Engineer: The target is a YokU family protein from Bacillaceae, and the sequence may cover just one domain of it. The binder is a 92-residue minibinder.

Target: MNRSVNKDITCEWCGGKAFEGEGTVYWELPDGSRAIEITATPTVICKECEMAYQSDNVTKEIEDQLFLVDKKKIGSSISFKELMEVLDC

Starting binder: SYIVEIPVGPVRVVLPFPNEEERERNVEVIREALRERLDEHGGDLSKSTILAIFHRLKDAVRSLLPPGVPLILSMRVRDPDGKVRRLDALIQ

Computed backbone of the complex, before any changes:
């Protein structure tokens, strides 16, 4: 019988068991003009402290993409996948 | 929704309100709750202290808002080096 084992993630806030899921986050545009809602964002969800956060890698991906894209192409809400697909030129 | 940032020192709380009336009713109560929790810990921003503050703030926000409408409460902590740590909770 072939079993797939998902390793627990250690919550960076409390040290408890966490896992990867998806969540909605609010993110300020780099110019500070407004915040957007990013849905289905890869999110660490902690079972112990019941908090959620994004890994450093995901945070960097969001910040880098928002720096490069034409903000006029982004509405008030966008999925993480759609955000990563927005072209900068 | 109406996303509002409530800053106290190096800490920001971010949450949505359904309208201006709810924002006006609750923003200062939430700001004072955040300020009181920060003062109780002498400005300490360690992970354990931030978690304790956030749990207390979660309870305060839950008590101010109608039950049955979930929302996301976010906390953002600016470290002395300028890095921002982010932490969210779903409030049912």
């Amino acid at each position: 019988m072939n079993r797939s084992v998902n390793k627990d993630i250690t919550c960076e806030w409390c040290g408890g068991k966490a896992f990867e899921g998806e969540g909605t986050v609010y993110w300020e545009l780099p110019d500070g003009s407004r915040a957007i809602e990013i849905t289905a964002t890869p999110t660490v969800i902690c079972k112990e402290c019941e908090m959620a956060y994004q890994s450093d890698n995901v945070t960097k991906e969001i910040e880098d993409q928002l720096f490069l894209v034409d903000k006029k192409k982004i509405g008030s809400s966008i999925s993480f996948k759609e955000l990563m697909e927005v072209l900068d030129c | 929704s109406y996303i509002v940032e409530i800053p106290v020192g190096p800490v920001r709380v971010v949450l949505p309100f359904p309208n201006e009336e709810e924002r006006e009713r609750n923003v200062e109560v939430i700001r004072e709750a955040l300020r009181e929790r920060l003062d109780e810990h002498g400005g300490d921003l360690s992970k354990s202290t931030i978690l304790a503050i956030f749990h207390r703030l979660k309870d305060a926000v839950r008590s101010l808002l109608p039950p049955g409408v979930p929302l996301i409460l976010s906390m953002r902590v600016r470290d002395p080096d300028g890095k921002v740590r982010r932490l969210d909770a779903l409030i049912q």

What does the site look like?

Analyst: It consists mostly of strands and loops. The target's W13, C14, C49 and M51 form a largely nonpolar patch facing the binder's second helix, while its Y26, W27, E28 and A52 meet the binder's strands. Every structure and binding outcome here is computed, not measured.

Engineer: Each step modifies the template, meaning the best design so far. Does L51R reduce binding to the target?

Analyst: Yes, the prediction is a large drop, so the starting design remains the template. The binder's L51, in the second helix, rests against the target's W13, C14 and C49. Arginine keeps those contacts, reaches M51 and hydrogen-bonds to the W13 backbone, but the binder's R12 loses its salt bridge to the target's E28. A long, charged side chain probably suits this nonpolar patch poorly.

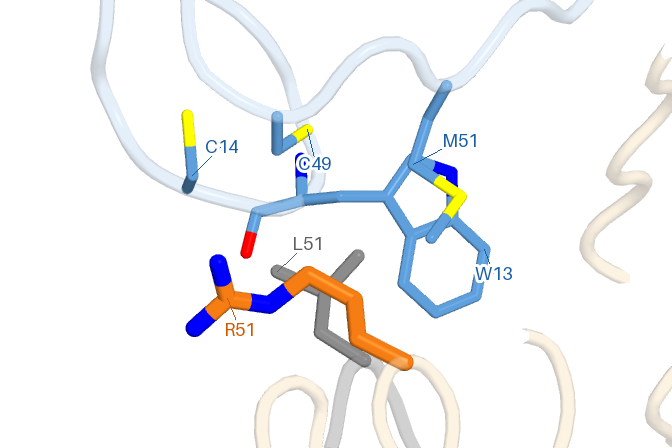
L51R beside the target's W13, C14, C49 and M51, with the old side chain gray, the new one orange and target residues blue. Only one of the repeated predictions is pictured each time, with dashes for its possible hydrogen bonds; the description keeps to bonds found in a majority of the models.

Engineer: Do L87F and D88N together do anything to binding at all?

Analyst: Yes, they sharply weaken predicted binding, and the pair is dropped. Both lie in the binder's fourth strand. Position 87 still touches the target's W13 and M51, and 88 keeps its backbone pairing with A52. Elsewhere, the binder's S74 gains a hydrogen bond to the target's Y26 backbone as R76 loses one. The phenyl ring may be too bulky, but this step cannot separate the substitutions.

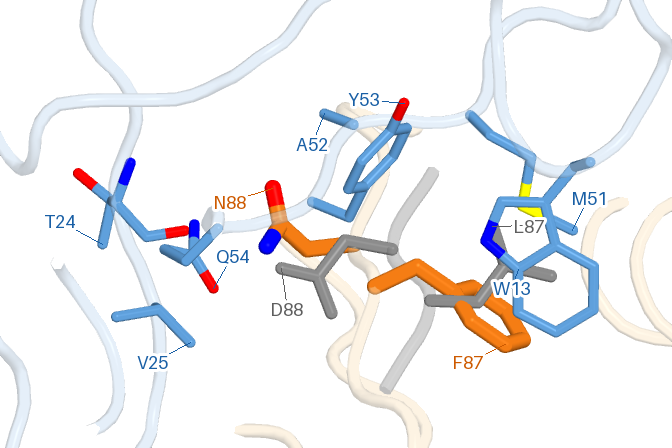
L87F and D88N near the target's W13, M51, A52 and Q54.

Engineer: If the template acquires K47E and K58M, which way does binding move?

Analyst: Probably nowhere; the prediction stays flat, and the template stands. In the second helix, position 47 gives up its hydrogen bond to the target's E12 backbone but still touches W13. Position 58 trades a salt bridge with E50 for a glancing contact with M51. Those lysine interactions seem dispensable, though new contacts from the binder's R86 and A89 may compensate.

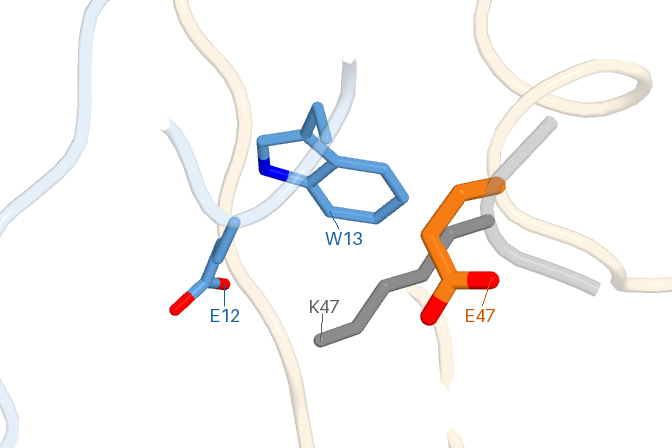
K47E next to the target's E12 and W13.

Engineer: Predict the direction in which D88N alone shifts affinity.

Analyst: Upward; affinity likely rises, and this becomes the template. Aspartate already pairs backbone to backbone with the target's A52. Asparagine keeps that, adds hydrogen bonds to the A52 backbone and Q54, and touches V25. Its neutral amide can donate hydrogen bonds as well as accept them, which plausibly explains the gain. This also points to L87F as the liability in the earlier pair.

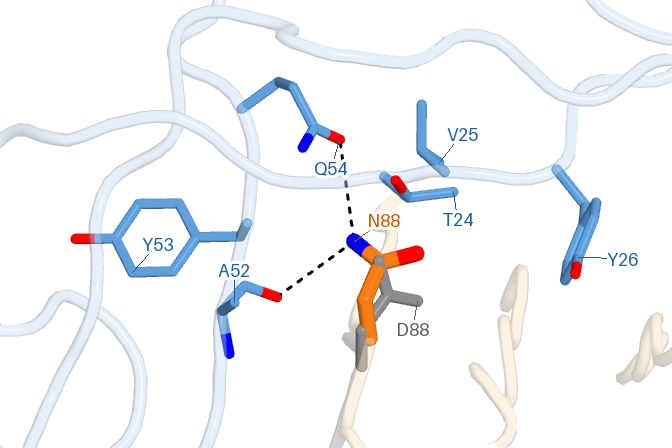
D88N among the target's V25, A52, Y53 and Q54.

Engineer: Does H55K reduce binding?

Analyst: No, predicted binding holds, and the template keeps its histidine. In this template, the binder's H55, in the second helix, hydrogen-bonds to the target's C49 backbone and leans on M51. Lysine loses the bond but lies against both residues, so contact from its long carbon chain may be enough.

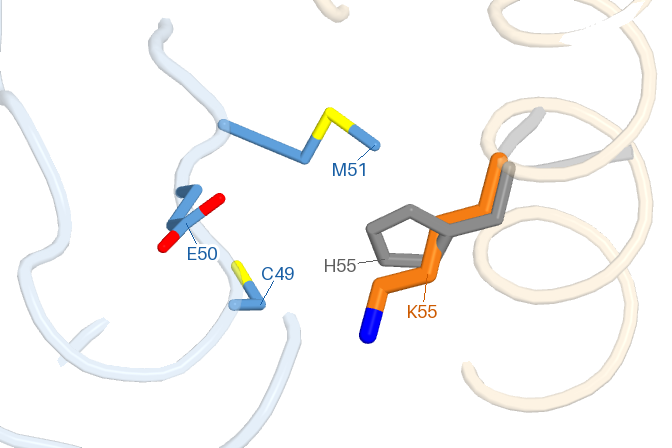
H55K alongside the target's C49, E50 and M51.

Engineer: Does F54R have any effect on binding?

Analyst: Yes, it weakens it greatly in the model, so F54 stays. This phenylalanine in the binder's second helix sits against the target's M51, a favorable pairing of aromatic ring and methionine. Arginine still touches M51 and hydrogen-bonds to the C49 backbone, but the binder shifts position and its E5 loses contact with the target's A35. The ring likely helps seat the helix.

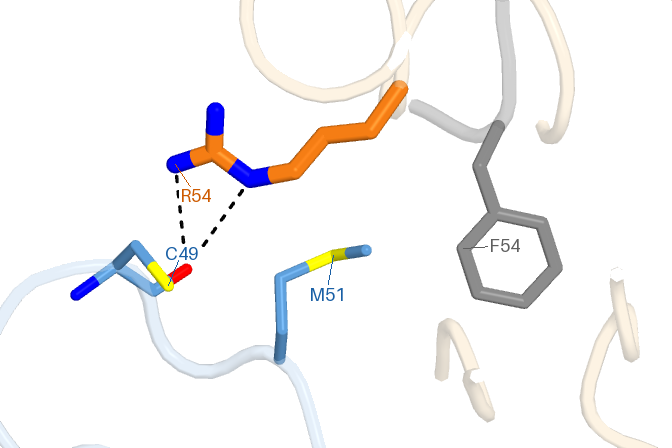
F54R with the target's C49 and M51.

Engineer: Suppose the template acquires L51Y. Where does binding go?

Analyst: Steeply downward, most likely, so it is not kept. Tyrosine touches the same target residues as leucine does in this template: W13, C14, C49 and M51. However, the binder's H55 loses its bond to C49, and I3 loses contact with the target's I36. Since arginine also fares badly, this spot seems to prefer a compact, nonpolar side chain.

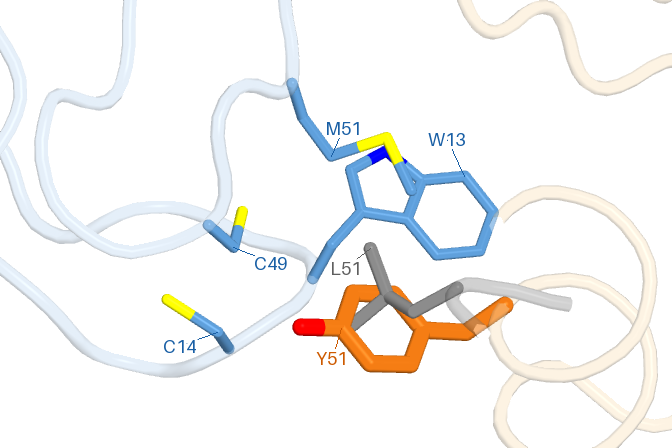
L51Y against the target's W13, C14, C49 and M51.

Engineer: Which way do you predict R86W shifts affinity?

Analyst: Downward; affinity likely drops a long way, and R86 stays. In the template, this fourth-strand arginine lies against the target's W27 and forms a salt bridge with E63. Tryptophan touches both Y26 and W27 but has no charge to offer E63. The extra aromatic contact apparently cannot replace the ion pair.

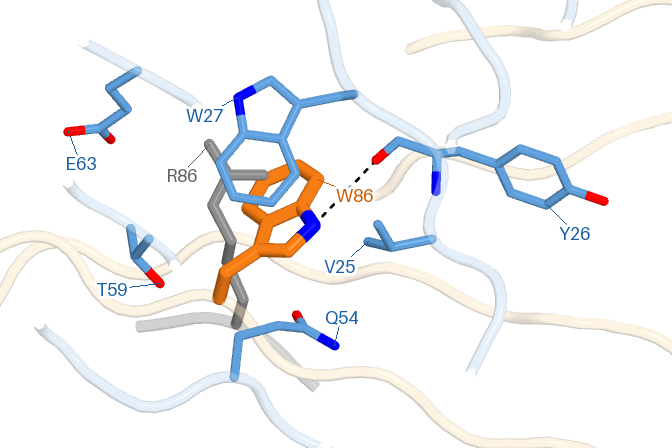
R86W near the target's Y26, W27 and E63.

Engineer: Do E5Q and R86Y together reduce binding?

Analyst: Yes, they are predicted to reduce it, and neither is adopted. In the first strand, glutamine replaces a like-charge encounter with the target's E28 with a hydrogen bond, and bonds to the backbone of G32 instead of A35. Tyrosine at 86 hydrogen-bonds to W27 and the E28 backbone but forfeits the E63 salt bridge. That loss echoes R86W, though each substitution's share is unknown.

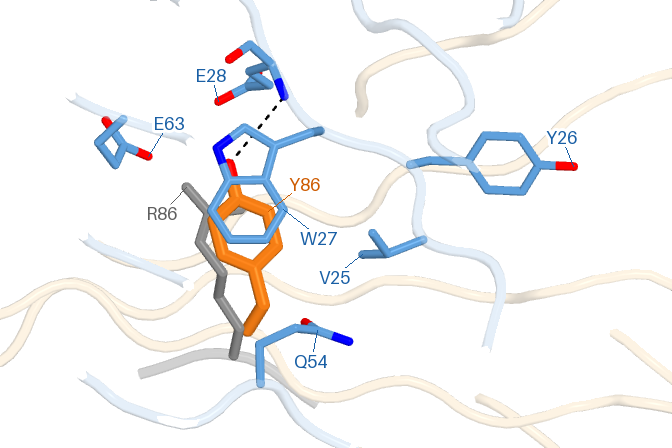
R86Y beside the target's W27, E28 and E63.

Engineer: Does V14A do anything to binding at all?

Analyst: Not really, it is neutral in the prediction, and the template is unchanged. The binder's V14, in the second strand, touches the target's Y26, and the smaller alanine still does. The binder's E5 loses its hydrogen bond to the A35 backbone at no evident cost. Valine's two methyl groups seem to add little here.

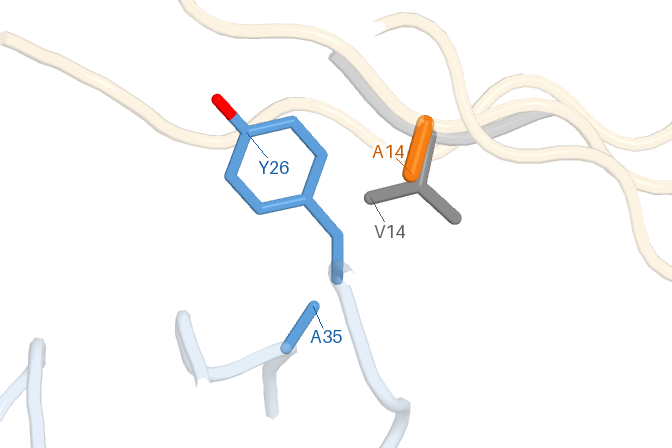
V14A with the target's Y26 and A35.

Engineer: If the template takes on L87V, which direction does binding move?

Analyst: Far downward, most likely, so L87 remains. Both side chains touch the target's W13 and M51 from the fourth strand, so the contacts do not explain the drop. Valine is shorter and may fill the space less well. Together with the phenylalanine result, this suggests a close fit to leucine's shape.

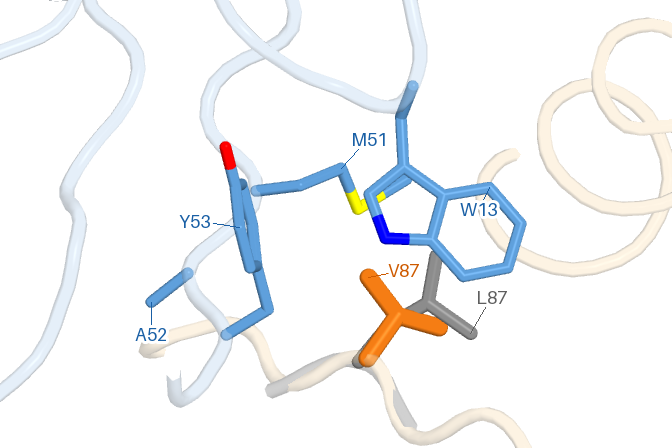
L87V by the target's W13, M51, A52 and Y53.

Engineer: Predict how I50S shifts affinity.

Analyst: Downward; expected affinity falls heavily, and the substitution is discarded. The binder's I50, in the second helix, lies against the target's W13. With serine, no reliable bound arrangement emerges, so new contacts cannot be described. A small polar residue presumably removes nonpolar cover from that tryptophan, or unsettles the binder's own packing.

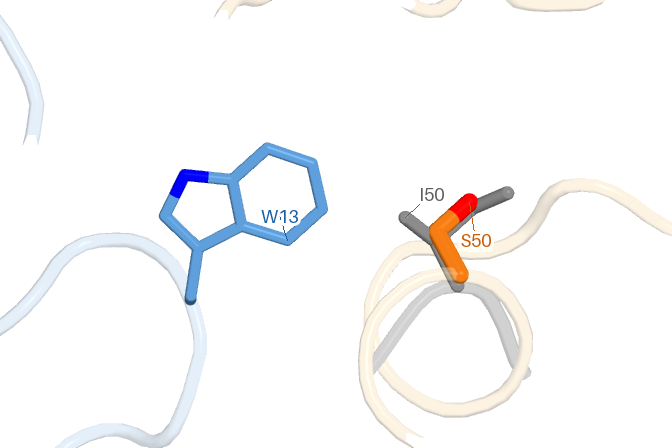
I50S, overlaid on the earlier design's pose, next to the target's W13.

Engineer: Does I3M reduce binding to the target?

Analyst: Yes, computed binding falls, and I3 stays. In the template, this first-strand isoleucine touches the target's Y26, A35, I36 and E37. Methionine retains only Y26. It is also nonpolar, but its flexible, unbranched chain seems to match this surface less well than isoleucine's compact shape.

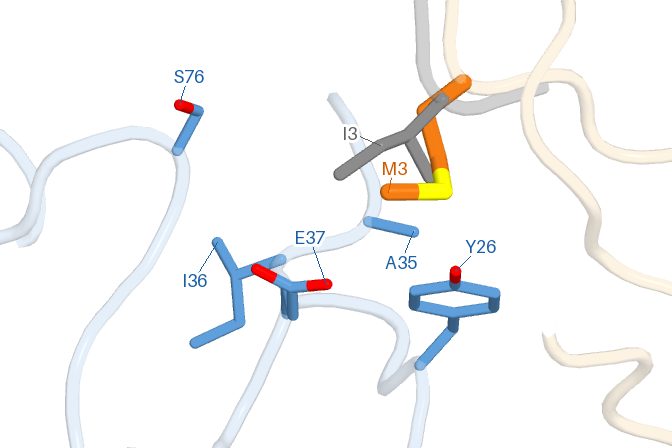
I3M near the target's Y26, A35, I36 and E37.

Engineer: Do I3F and R86I together affect binding?

Analyst: Yes, they weaken it severely in the model, and both are set aside. Phenylalanine at 3 keeps all four of isoleucine's target partners. Isoleucine at 86 still touches W27 but cannot pair with E63. The binder's second helix also loses contacts with the target's E12, W13 and M51. The missing salt bridge fits the other results at 86, but the phenyl ring may contribute too.

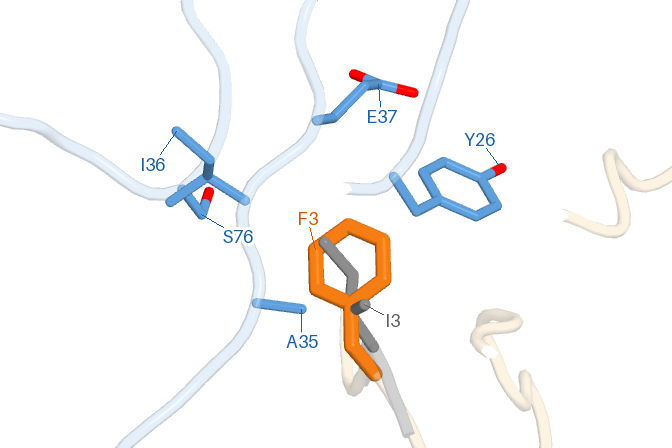
I3F against the target's Y26, A35, I36 and E37.

Engineer: Imagine the template with P16T. Which way does binding move?

Analyst: Strongly downward, most likely, so proline stays. The binder's P16, in the second strand, rests on the target's Y26. Threonine keeps the contact and adds a hydrogen bond, yet the binder's I3 loses Y26 and I36, and E5 loses its bond to A35. Proline's rigid ring may both suit the aromatic surface and hold the neighboring strand in place.

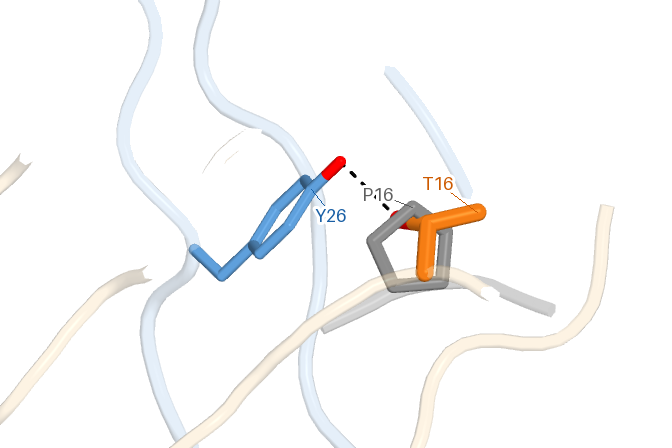
P16T beside the target's Y26.

Engineer: Predict the direction in which N88Y shifts affinity.

Analyst: Downward; affinity likely drops, so the template keeps N88. Tyrosine preserves the backbone pairing with the target's A52, but loses asparagine's additional hydrogen bonds to A52 and Q54. It bonds instead to the Y26 backbone, while the binder's S74 loses its own bond there. A small amide appears to fit this polar network better than a large ring.

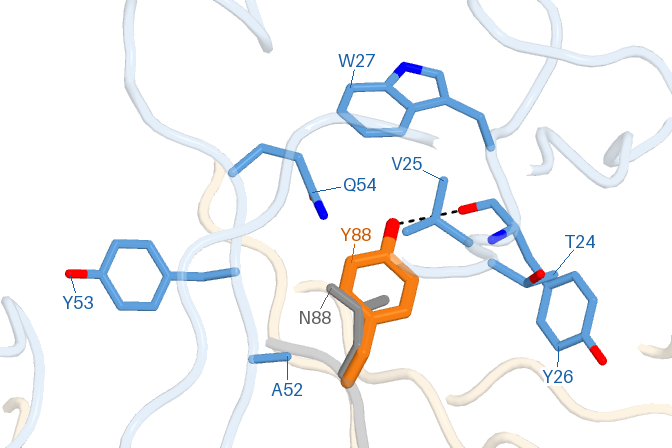
N88Y among the target's V25, Y26, A52 and Q54.

Engineer: Do K58N and I72Y together reduce binding?

Analyst: Yes, by a wide margin in the prediction, and neither is kept. Asparagine at 58 loses the salt bridge to the target's E50 and finds no lasting partner. In the third strand, tyrosine at 72 keeps T24 and Y26, adds V25 and hydrogen-bonds to the T24 backbone, while the binder's S74 loses its bond to Y26. The E50 bridge is also absent in the neutral step with K58M, so I suspect the bulky tyrosine, though it is not tested alone.

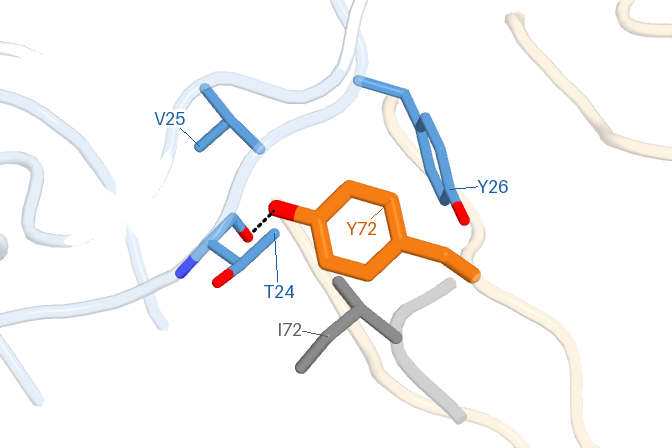
I72Y with the target's T24, V25 and Y26.

Engineer: Do K47M and S74V together do anything to binding?

Analyst: Yes, modelled binding is much weaker, and the template stands. The binder's K47 hydrogen-bonds to the target's E12 backbone, and S74, in the third strand, to the Y26 backbone. Neither new side chain can form such a bond, and the variant has no trustworthy placement on the target. The earlier tolerance of K47E casts some suspicion on S74V, but the pair cannot settle it.

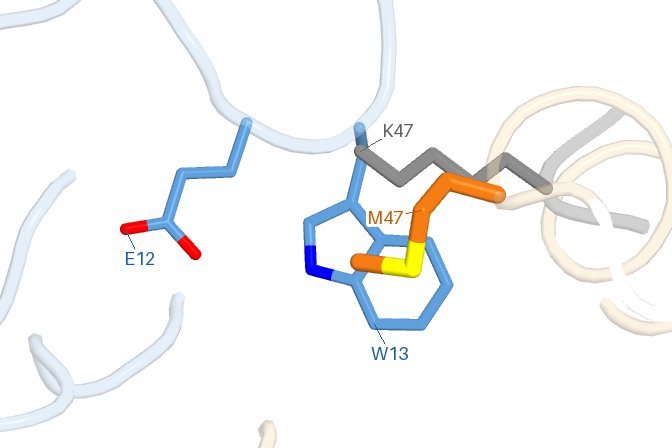
K47M next to the target's E12 and W13.

Engineer: If the template acquires V14I and H55K, which way does binding move?

Analyst: Upward, most likely, and this becomes the template. Isoleucine at 14 keeps the target's Y26 and extends to W27. Lysine at 55 loses the C49 hydrogen bond but stays against M51. Since H55K alone is neutral, the added nonpolar reach at 14 is a plausible source of the gain, although V14I is not tested separately and the two may cooperate.

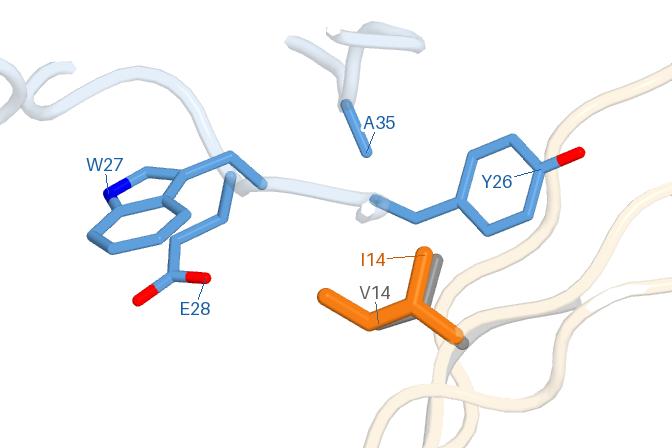
V14I near the target's Y26, W27, E28 and A35.

Engineer: Which design comes out best overall?

Analyst: That one, carrying V14I, H55K and D88N. It is predicted to bind better than the starting design, and its interface is modelled with confidence.

Final binder: SYIVEIPVGPVRVILPFPNEEERERNVEVIREALRERLDEHGGDLSKSTILAIFKRLKDAVRSLLPPGVPLILSMRVRDPDGKVRRLNALIQ

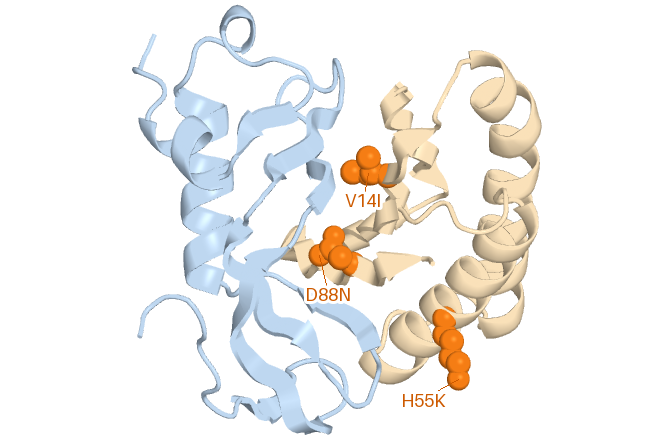
The whole final complex, with the target pale blue, the binder pale orange and side chains that differ from the start shown as orange spheres.

Engineer: So what does this target want from a binder?

Analyst: The predictions favor closely fitted nonpolar side chains in two areas. Around the target's W13 and M51, they favor the binder's I50, L51, F54 and L87. Around Y26 and W27, they favor I3 and P16, and probably isoleucine at 14 and 72. Among polar positions, they favor arginine at 86 to pair with the target's E63, asparagine at 88 to bond with A52 and Q54, and possibly serine at 74. Positions 47, 55 and 58 look more forgiving.

They argue against arginine at 51 or 54, a small polar residue at 50, a shorter side chain at 87, and removing the charge at 86. They also discourage introducing large aromatic rings at 51, 86 or 88. An extra hydrogen bond often accompanies weaker predicted binding here, so it is seldom worth disturbing a close fit to gain one.